# Substitutions in a helical minibinder against an ArsR family regulator

A phenylalanine lies amid the largely nonpolar helical surface that forms the binding site on this target, an ArsR family transcriptional regulator from Actinomycetes. All structures, and all gains or losses in binding, were computed rather than measured.

Target sequence: MTVPQILPPVGLSGCCSLGSGPLTEADAERYAGLFKVLADPTRLQILSRLAAGGCGPATVGELTELVGISQPTVSHHLKKLTDAGLLDRRRDGRSVTHTVRPEIFAQLRTVLEMG

Starting binder: HPPSFLAMLDELADRAERFVERLIEIARRNRGRSSPRSRRLNRALSRLAARFSEFSEFWRRARRQ

Predicted structure:
């Protein structure tokens, strides 16, 4: 398999729709909530650093050095990203690490493939 | 070749930006309708468009750093 398990673009099957069907109020609210988590300059800075460094695993301390803001602030944003399903938090021995979950981002890209 | 995650986020931001204009146009057409259902949909579309626009802008800013 030369491509990660990325779901095929759902929007290619629909005309003028978001996702797999006509844009509903519920869909709009769901995606607005997800993109509210993504629409934060600090959280995107963290994601940019993770992406440049191979998508993890990374500790809070490592990301704090890369981003240059306080460790409690980095930890807060990592929790927001993890709770939204965008990162995977794992305990690795005595360390806690975070890894990007690329499949959710691929799903979001697919939802937005409407031409 | 799996796409790099960085490239995938770049593409997501591009798609979100392009979709903002579509969402705005849909919302404008719905303003001609007065039903409560149409008004709720229009507000949800406006919120979604705002989040897409913010995400696209903030991602490009983060990329430059």
């Amino acid at each position: 398999m030369t491509v990660p398990q990325i779901l095929p673009p759902v929007g290619l099957s629909g005309c003028c729709s978001l996702g797999s069907g006509p844009l509903t109020e519920a869909d709009a609210e769901r995606y607005a909530g997800l993109f509210k988590v993504l629409a934060d300059p600090t959280r995107l800075q963290i994601l940019s650093r993770l992406a440049a460094g191979g998508c993890g695993p990374a500790t809070v301390g490592e990301l704090t050095e890369l981003v240059g803001i306080s460790q409690p602030t980095v930890s807060h944003h990592l929790k927001k990203l993890t709770d939204a399903g965008l990162l995977d938090r794992r305990r690795d021995g005595r360390s806690v690490t975070h890894t990007v979950r690329p499949e959710i981002f691929a799903q979001l890209r697919t939802v937005l493939e409407m031409g | 070749h799996p796409p790099s995650f960085l490239a995938m986020l770049d593409e997501l931001a591009d798609r979100a930006e392009r979709f903002v204009e579509r969402l705005i146009e849909i919302a404008r057409r719905n303003r001609g309708r007065s039903s409560p259902r149409s008004r709720r949909l229009n507000r949800a579309l406006s919120r979604l468009a705002a989040r897409f626009s913010e995400f696209s802008e903030f991602w490009r800013r983060a990329r430059r750093q």

Each variant was compared with its parent, the best design up to that point. Residues belong to the binder unless labelled as the target's.

## A16V+W59N

A16 in helix 1 grazed target L112, and W59 in helix 2 rested against target L44 and S48. Predicted affinity fell sharply. The variant could not be placed reliably, but a small polar asparagine would probably cover target L44 poorly. Neither substitution was tested alone.

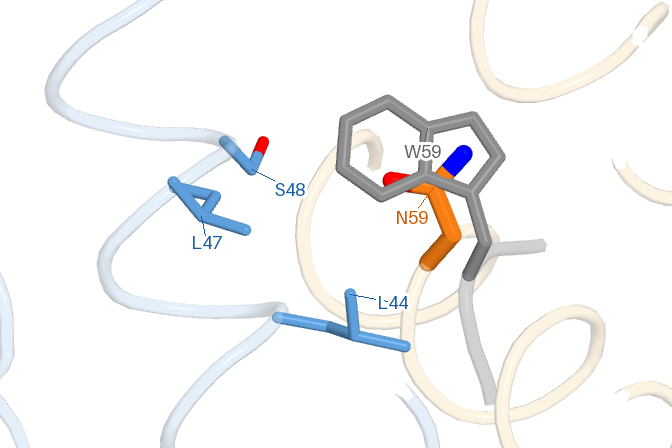
W59N is overlaid on the parent's pose, with the old side chain gray, the new one orange and target L44, L47 and S48 blue. The close-ups each come from a single predicted structure, whose polar contacts are dashed; a bond that most other predictions lack is treated as absent in the text.

## L48I

L48 in helix 2 contacted target A28, Y31 and A32. The variant came out behind in the prediction. Its placement was uncertain; since isoleucine matches leucine in size, branching near the backbone may have been the problem.

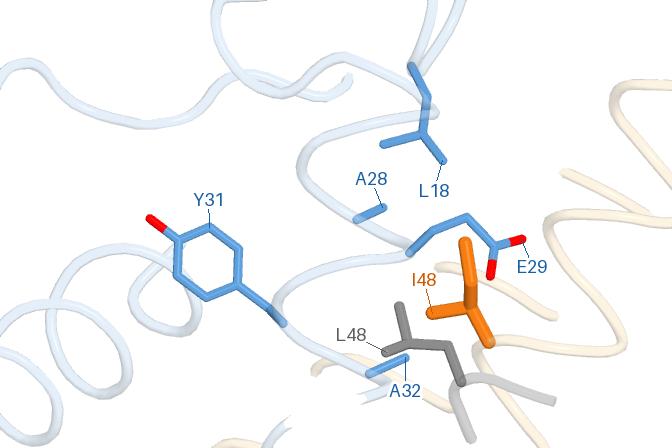
L48I is shown with target A28, Y31 and A32.

## L41K+Q65L

L41 in helix 2 touched target T24 and E25, while the terminal Q65 had no stable contact. The variant was predicted to bind worse. No dependable complex emerged to show whether lysine paired with target E25, or which substitution was responsible.

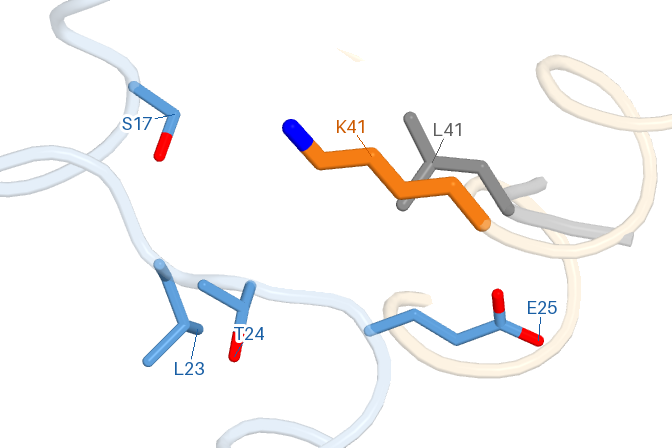
L41K is shown with target L23, T24 and E25.

## R51Y+F58L

In helix 2, R51 lay against target A32, F35 and the like-charged K36, and F58 against target A39, D40 and P41. Predicted affinity rose greatly, and this variant became the parent. Both new residues kept those partners, while A44 gained contact with target A28 and E54 with target A39. Tyrosine plausibly covered the patch without repelling target K36, although leucine's fit may also have contributed.

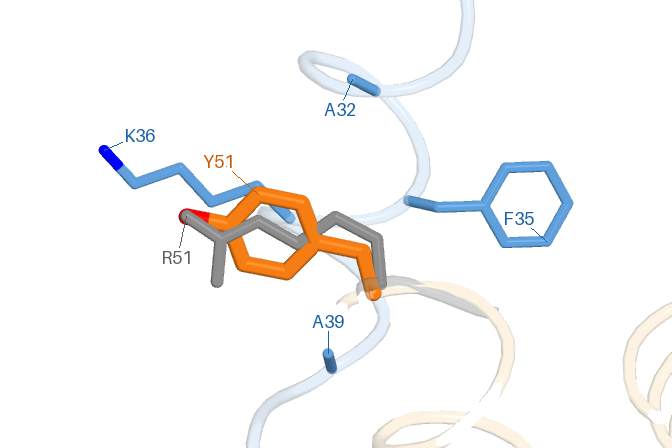
R51Y is shown with target A32, F35 and K36.

## L6N+W59F

L6 in helix 1 touched target S48 and A51, and W59 touched target L44 and S48. The pair came out far behind in the prediction. No reliable pose was obtained. Both substitutions reduced nonpolar surface around target S48, a likely cost.

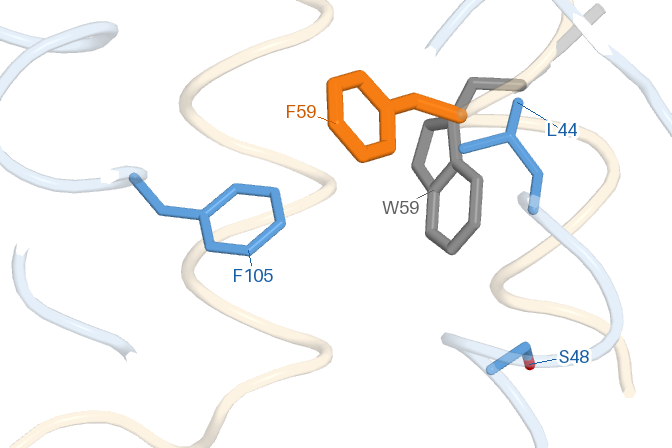
W59F is shown with target L44, S48 and F105.

## F55V+L58F

F55 in helix 2 nestled among target F35, L38, A39 and L44, while L58 met target A39, D40 and P41. The variant was predicted to bind much worse. Its position was unresolved. Valine may have underfilled the hydrophobic patch, and restoring F58 may have undone part of the earlier gain.

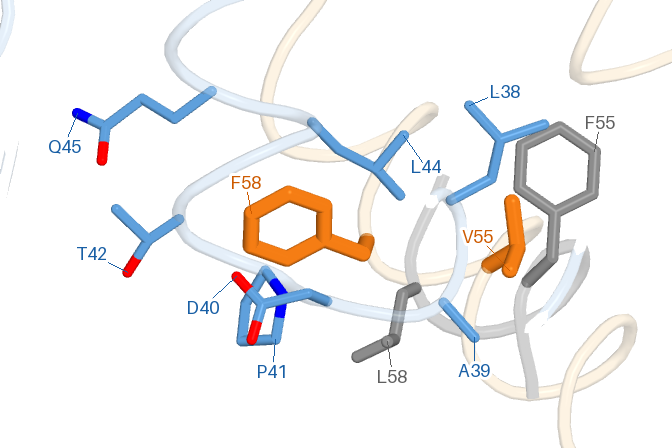
F55V+L58F is overlaid on the parent's pose beside target L38, A39, D40, P41 and L44.

## F52L

F52 in helix 2 contacted target F35 and L112. Predicted affinity rose, and F52L was carried forward. Leucine retained both partners, although L12 lost target L112 and R47 lost target A32. A smaller aliphatic side chain perhaps fitted more easily beside the target's ring.

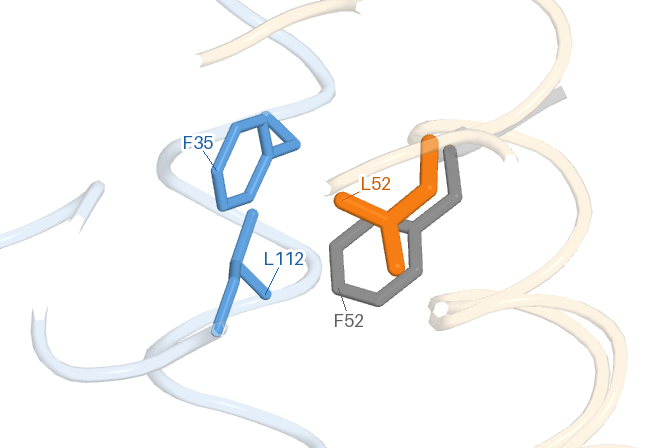
F52L is shown with target F35 and L112.

## F55L

The ring of F55 sat against target F35, L38, A39 and L44. With leucine there, predicted affinity dropped steeply. The same partners remained, so their identities did not explain the loss. Among shifts elsewhere, L12 lost target F35 while L48 gained it. This patch may need the bulk and flat face of a ring.

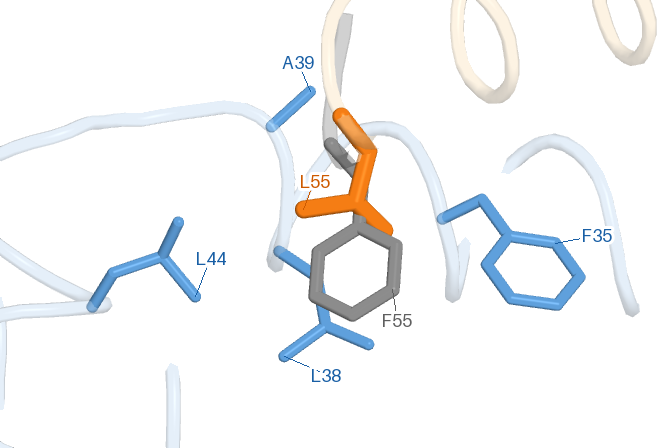
F55L is shown with target F35, L38, A39 and L44.

## R15H+L23V

R15 in helix 1 touched target L112, formed a salt bridge with target E113 and hydrogen-bonded to the backbone of target R109, despite their like charges. Binder L23, in the same helix, brushed target L18 and L23. The variant was predicted to bind worse. H15 still touched target L112 and E113 but lost both polar bonds, possibly because histidine is shorter and mostly neutral. V23 had no lasting contact.

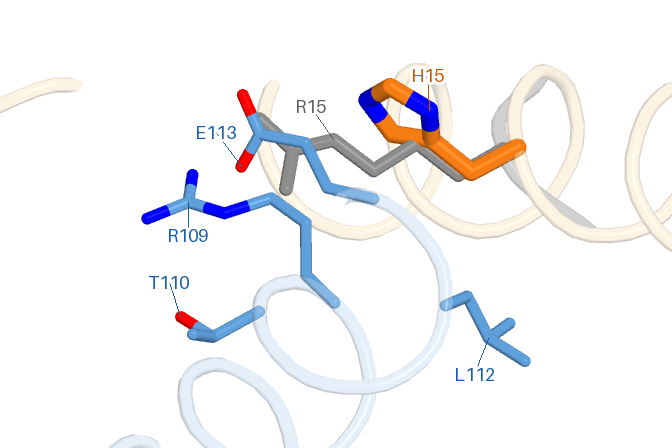
R15H is shown with target R109, L112 and E113.

## L48V+Y51W

L48 met target Y31 and A32, and Y51 met target A32, F35 and K36. The prediction put this variant far behind. W51 additionally reached target A39, but V48 only skimmed target A28 and A32, and L45 lost target L23. As with L48I, a β-branched residue seemed unsuitable, though tryptophan's bulk could also have hurt.

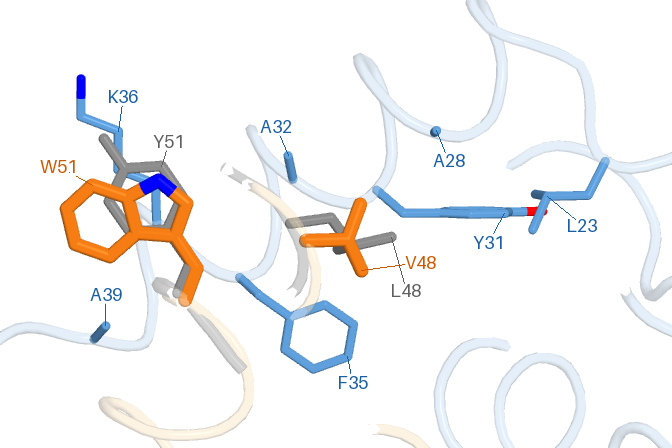
L48V+Y51W is shown with target A28, Y31, A32, F35 and K36.

## L23V

Binder L23 made only glancing contact with target L18 and L23. Predicted affinity was essentially unchanged, and the parent was retained. Valine made no persistent contact, suggesting that this touch mattered little and that R15H drove the loss in R15H+L23V.

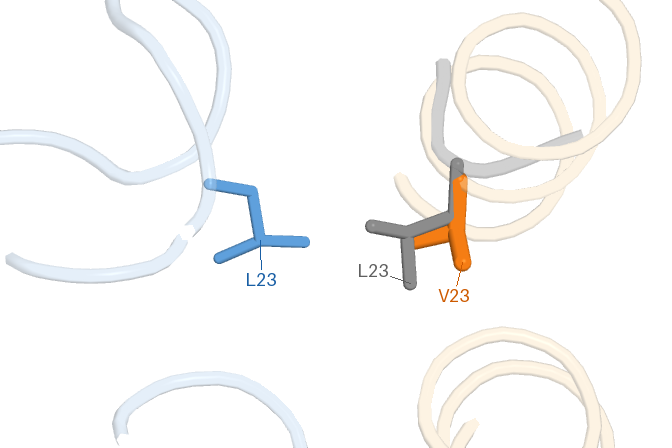
Binder L23V is shown with target L23.

## L9D

L9 in helix 1 leaned on target F105. Predicted affinity fell heavily. Aspartate held no stable contact and the binder shifted, with F5 leaving target A51, C55 and V100 for target L108 and R109. The cost of burying a charge against an aromatic ring probably displaced the helix.

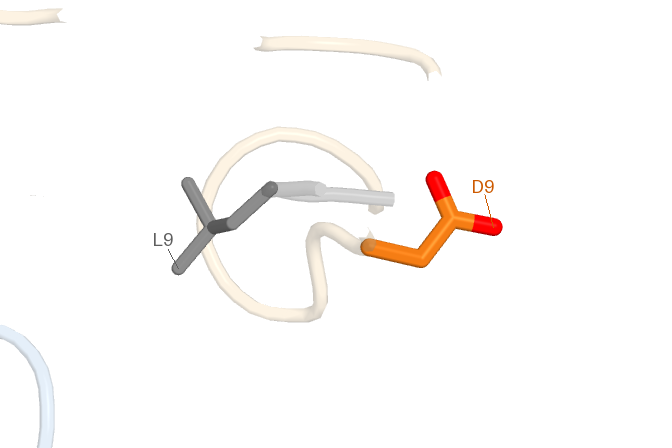
L9D is shown with the parent overlaid on the new pose.

## L41F

In this parent, L41 touched target E25. The variant came out level in the prediction and was not kept. Phenylalanine also reached target T24, but extra nonpolar bulk apparently offered little beside these polar residues.

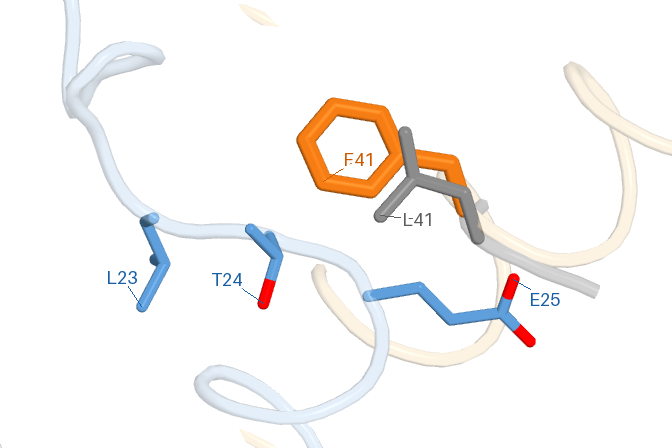
L41F is shown with target L23, T24 and E25.

## A27I+A62V

Neither A27 in helix 1 nor A62 in helix 2 consistently touched the target. The variant was predicted to bind better and became the parent. V62 reached target L44, plausibly extending the hydrophobic cover provided by F55 and W59. I27 remained outside the interface, but an effect on the binder's own packing could not be excluded.

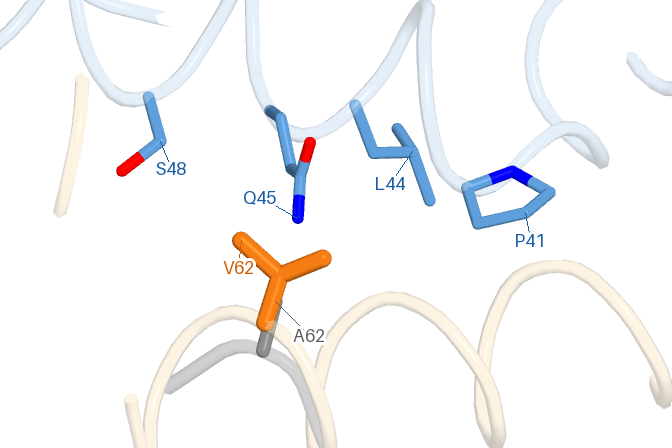
A62V is shown with target P41, L44, Q45 and S48.

## R15D+S56A

R15 contacted target R109, L112 and E113, with a hydrogen bond to the backbone of the first; S56 in helix 2 had no regular partner. Predicted affinity held about steady, and the parent stayed. D15 kept target L112 and formed a salt bridge with target R109, while A56 remained unengaged. Trading repulsion for attraction may have offset the lost hydrogen bond, a compensation that histidine lacked.

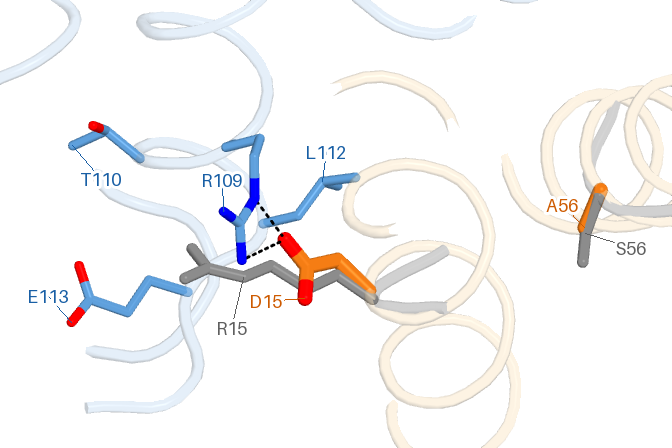
R15D+S56A is shown with target R109, L112 and E113.

## F5M+M8L

In helix 1, F5 touched target A51, C55, V100 and F105, and M8 touched target F105 and A106. The variant was predicted to bind about as well as its parent and was not adopted. Those contacts persisted, with M5 adding target P102 and L8 adding target R109. This patch seemed to accept different nonpolar shapes.

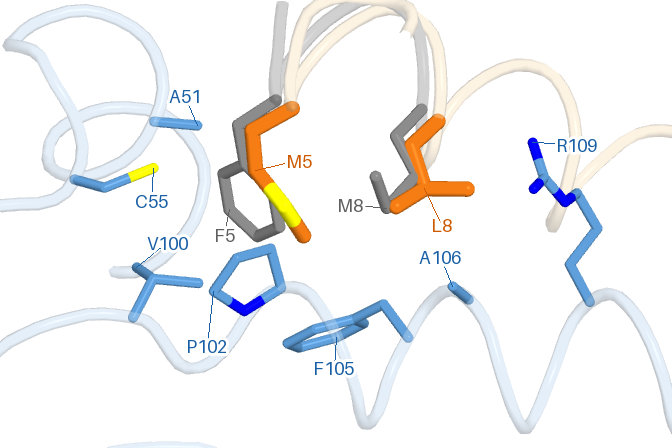
F5M+M8L is shown with target A51, V100, P102, F105 and R109.

## F55I+W59M

F55 contacted target F35, L38, A39 and L44, and W59 covered target L44 and S48. The variant came out far behind in the prediction. I55 lost target L44, M59 scarcely reached it, and F5 slipped from target C55 and V100. Removing both rings probably left target L44 poorly covered.

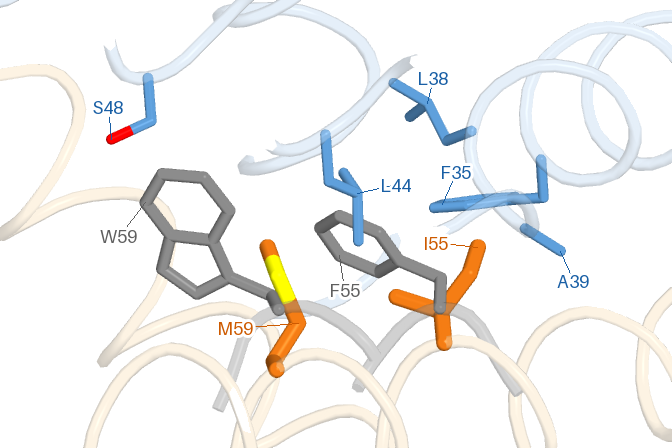
F55I+W59M is shown with target F35, L38, L44 and S48.

## A27I+R51Y+F52L+F58L+A62V

The best design carried these five substitutions. Its interface was modelled with confidence, and it was predicted to bind far better than the starting binder.

Final binder: HPPSFLAMLDELADRAERFVERLIEIIRRNRGRSSPRSRRLNRALSRLAAYLSEFSELWRRVRRQ

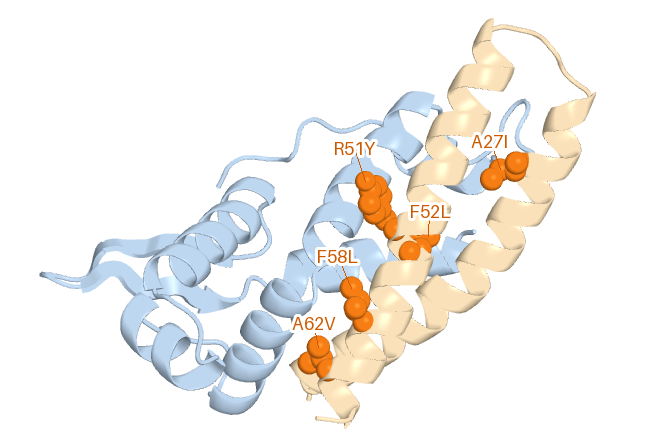
The final complex is shown with the target pale blue, the binder pale orange and the substituted side chains as orange spheres.

## What the target wants from a binder

The predictions favored a hydrophobic face spanning both helices. On helix 2, this meant aromatic F55 and W59 around target L44, leucine at 48 against target Y31 and A32, and leucine over phenylalanine at 52 beside target F35. Uncharged Y51 near target K36, L58 and V62 were also favored, although these, like W59, were only assessed in paired substitutions.

On helix 1, the predictions favored nonpolar L9 against target F105 and a residue at 15 able to form a hydrogen bond or salt bridge with target R109. Positions 5, 8 and 23 tolerated other nonpolar residues, as did 41 on helix 2. The modelled results argued against a charge at 9, β-branching at 48 and smaller side chains at 55 or 59.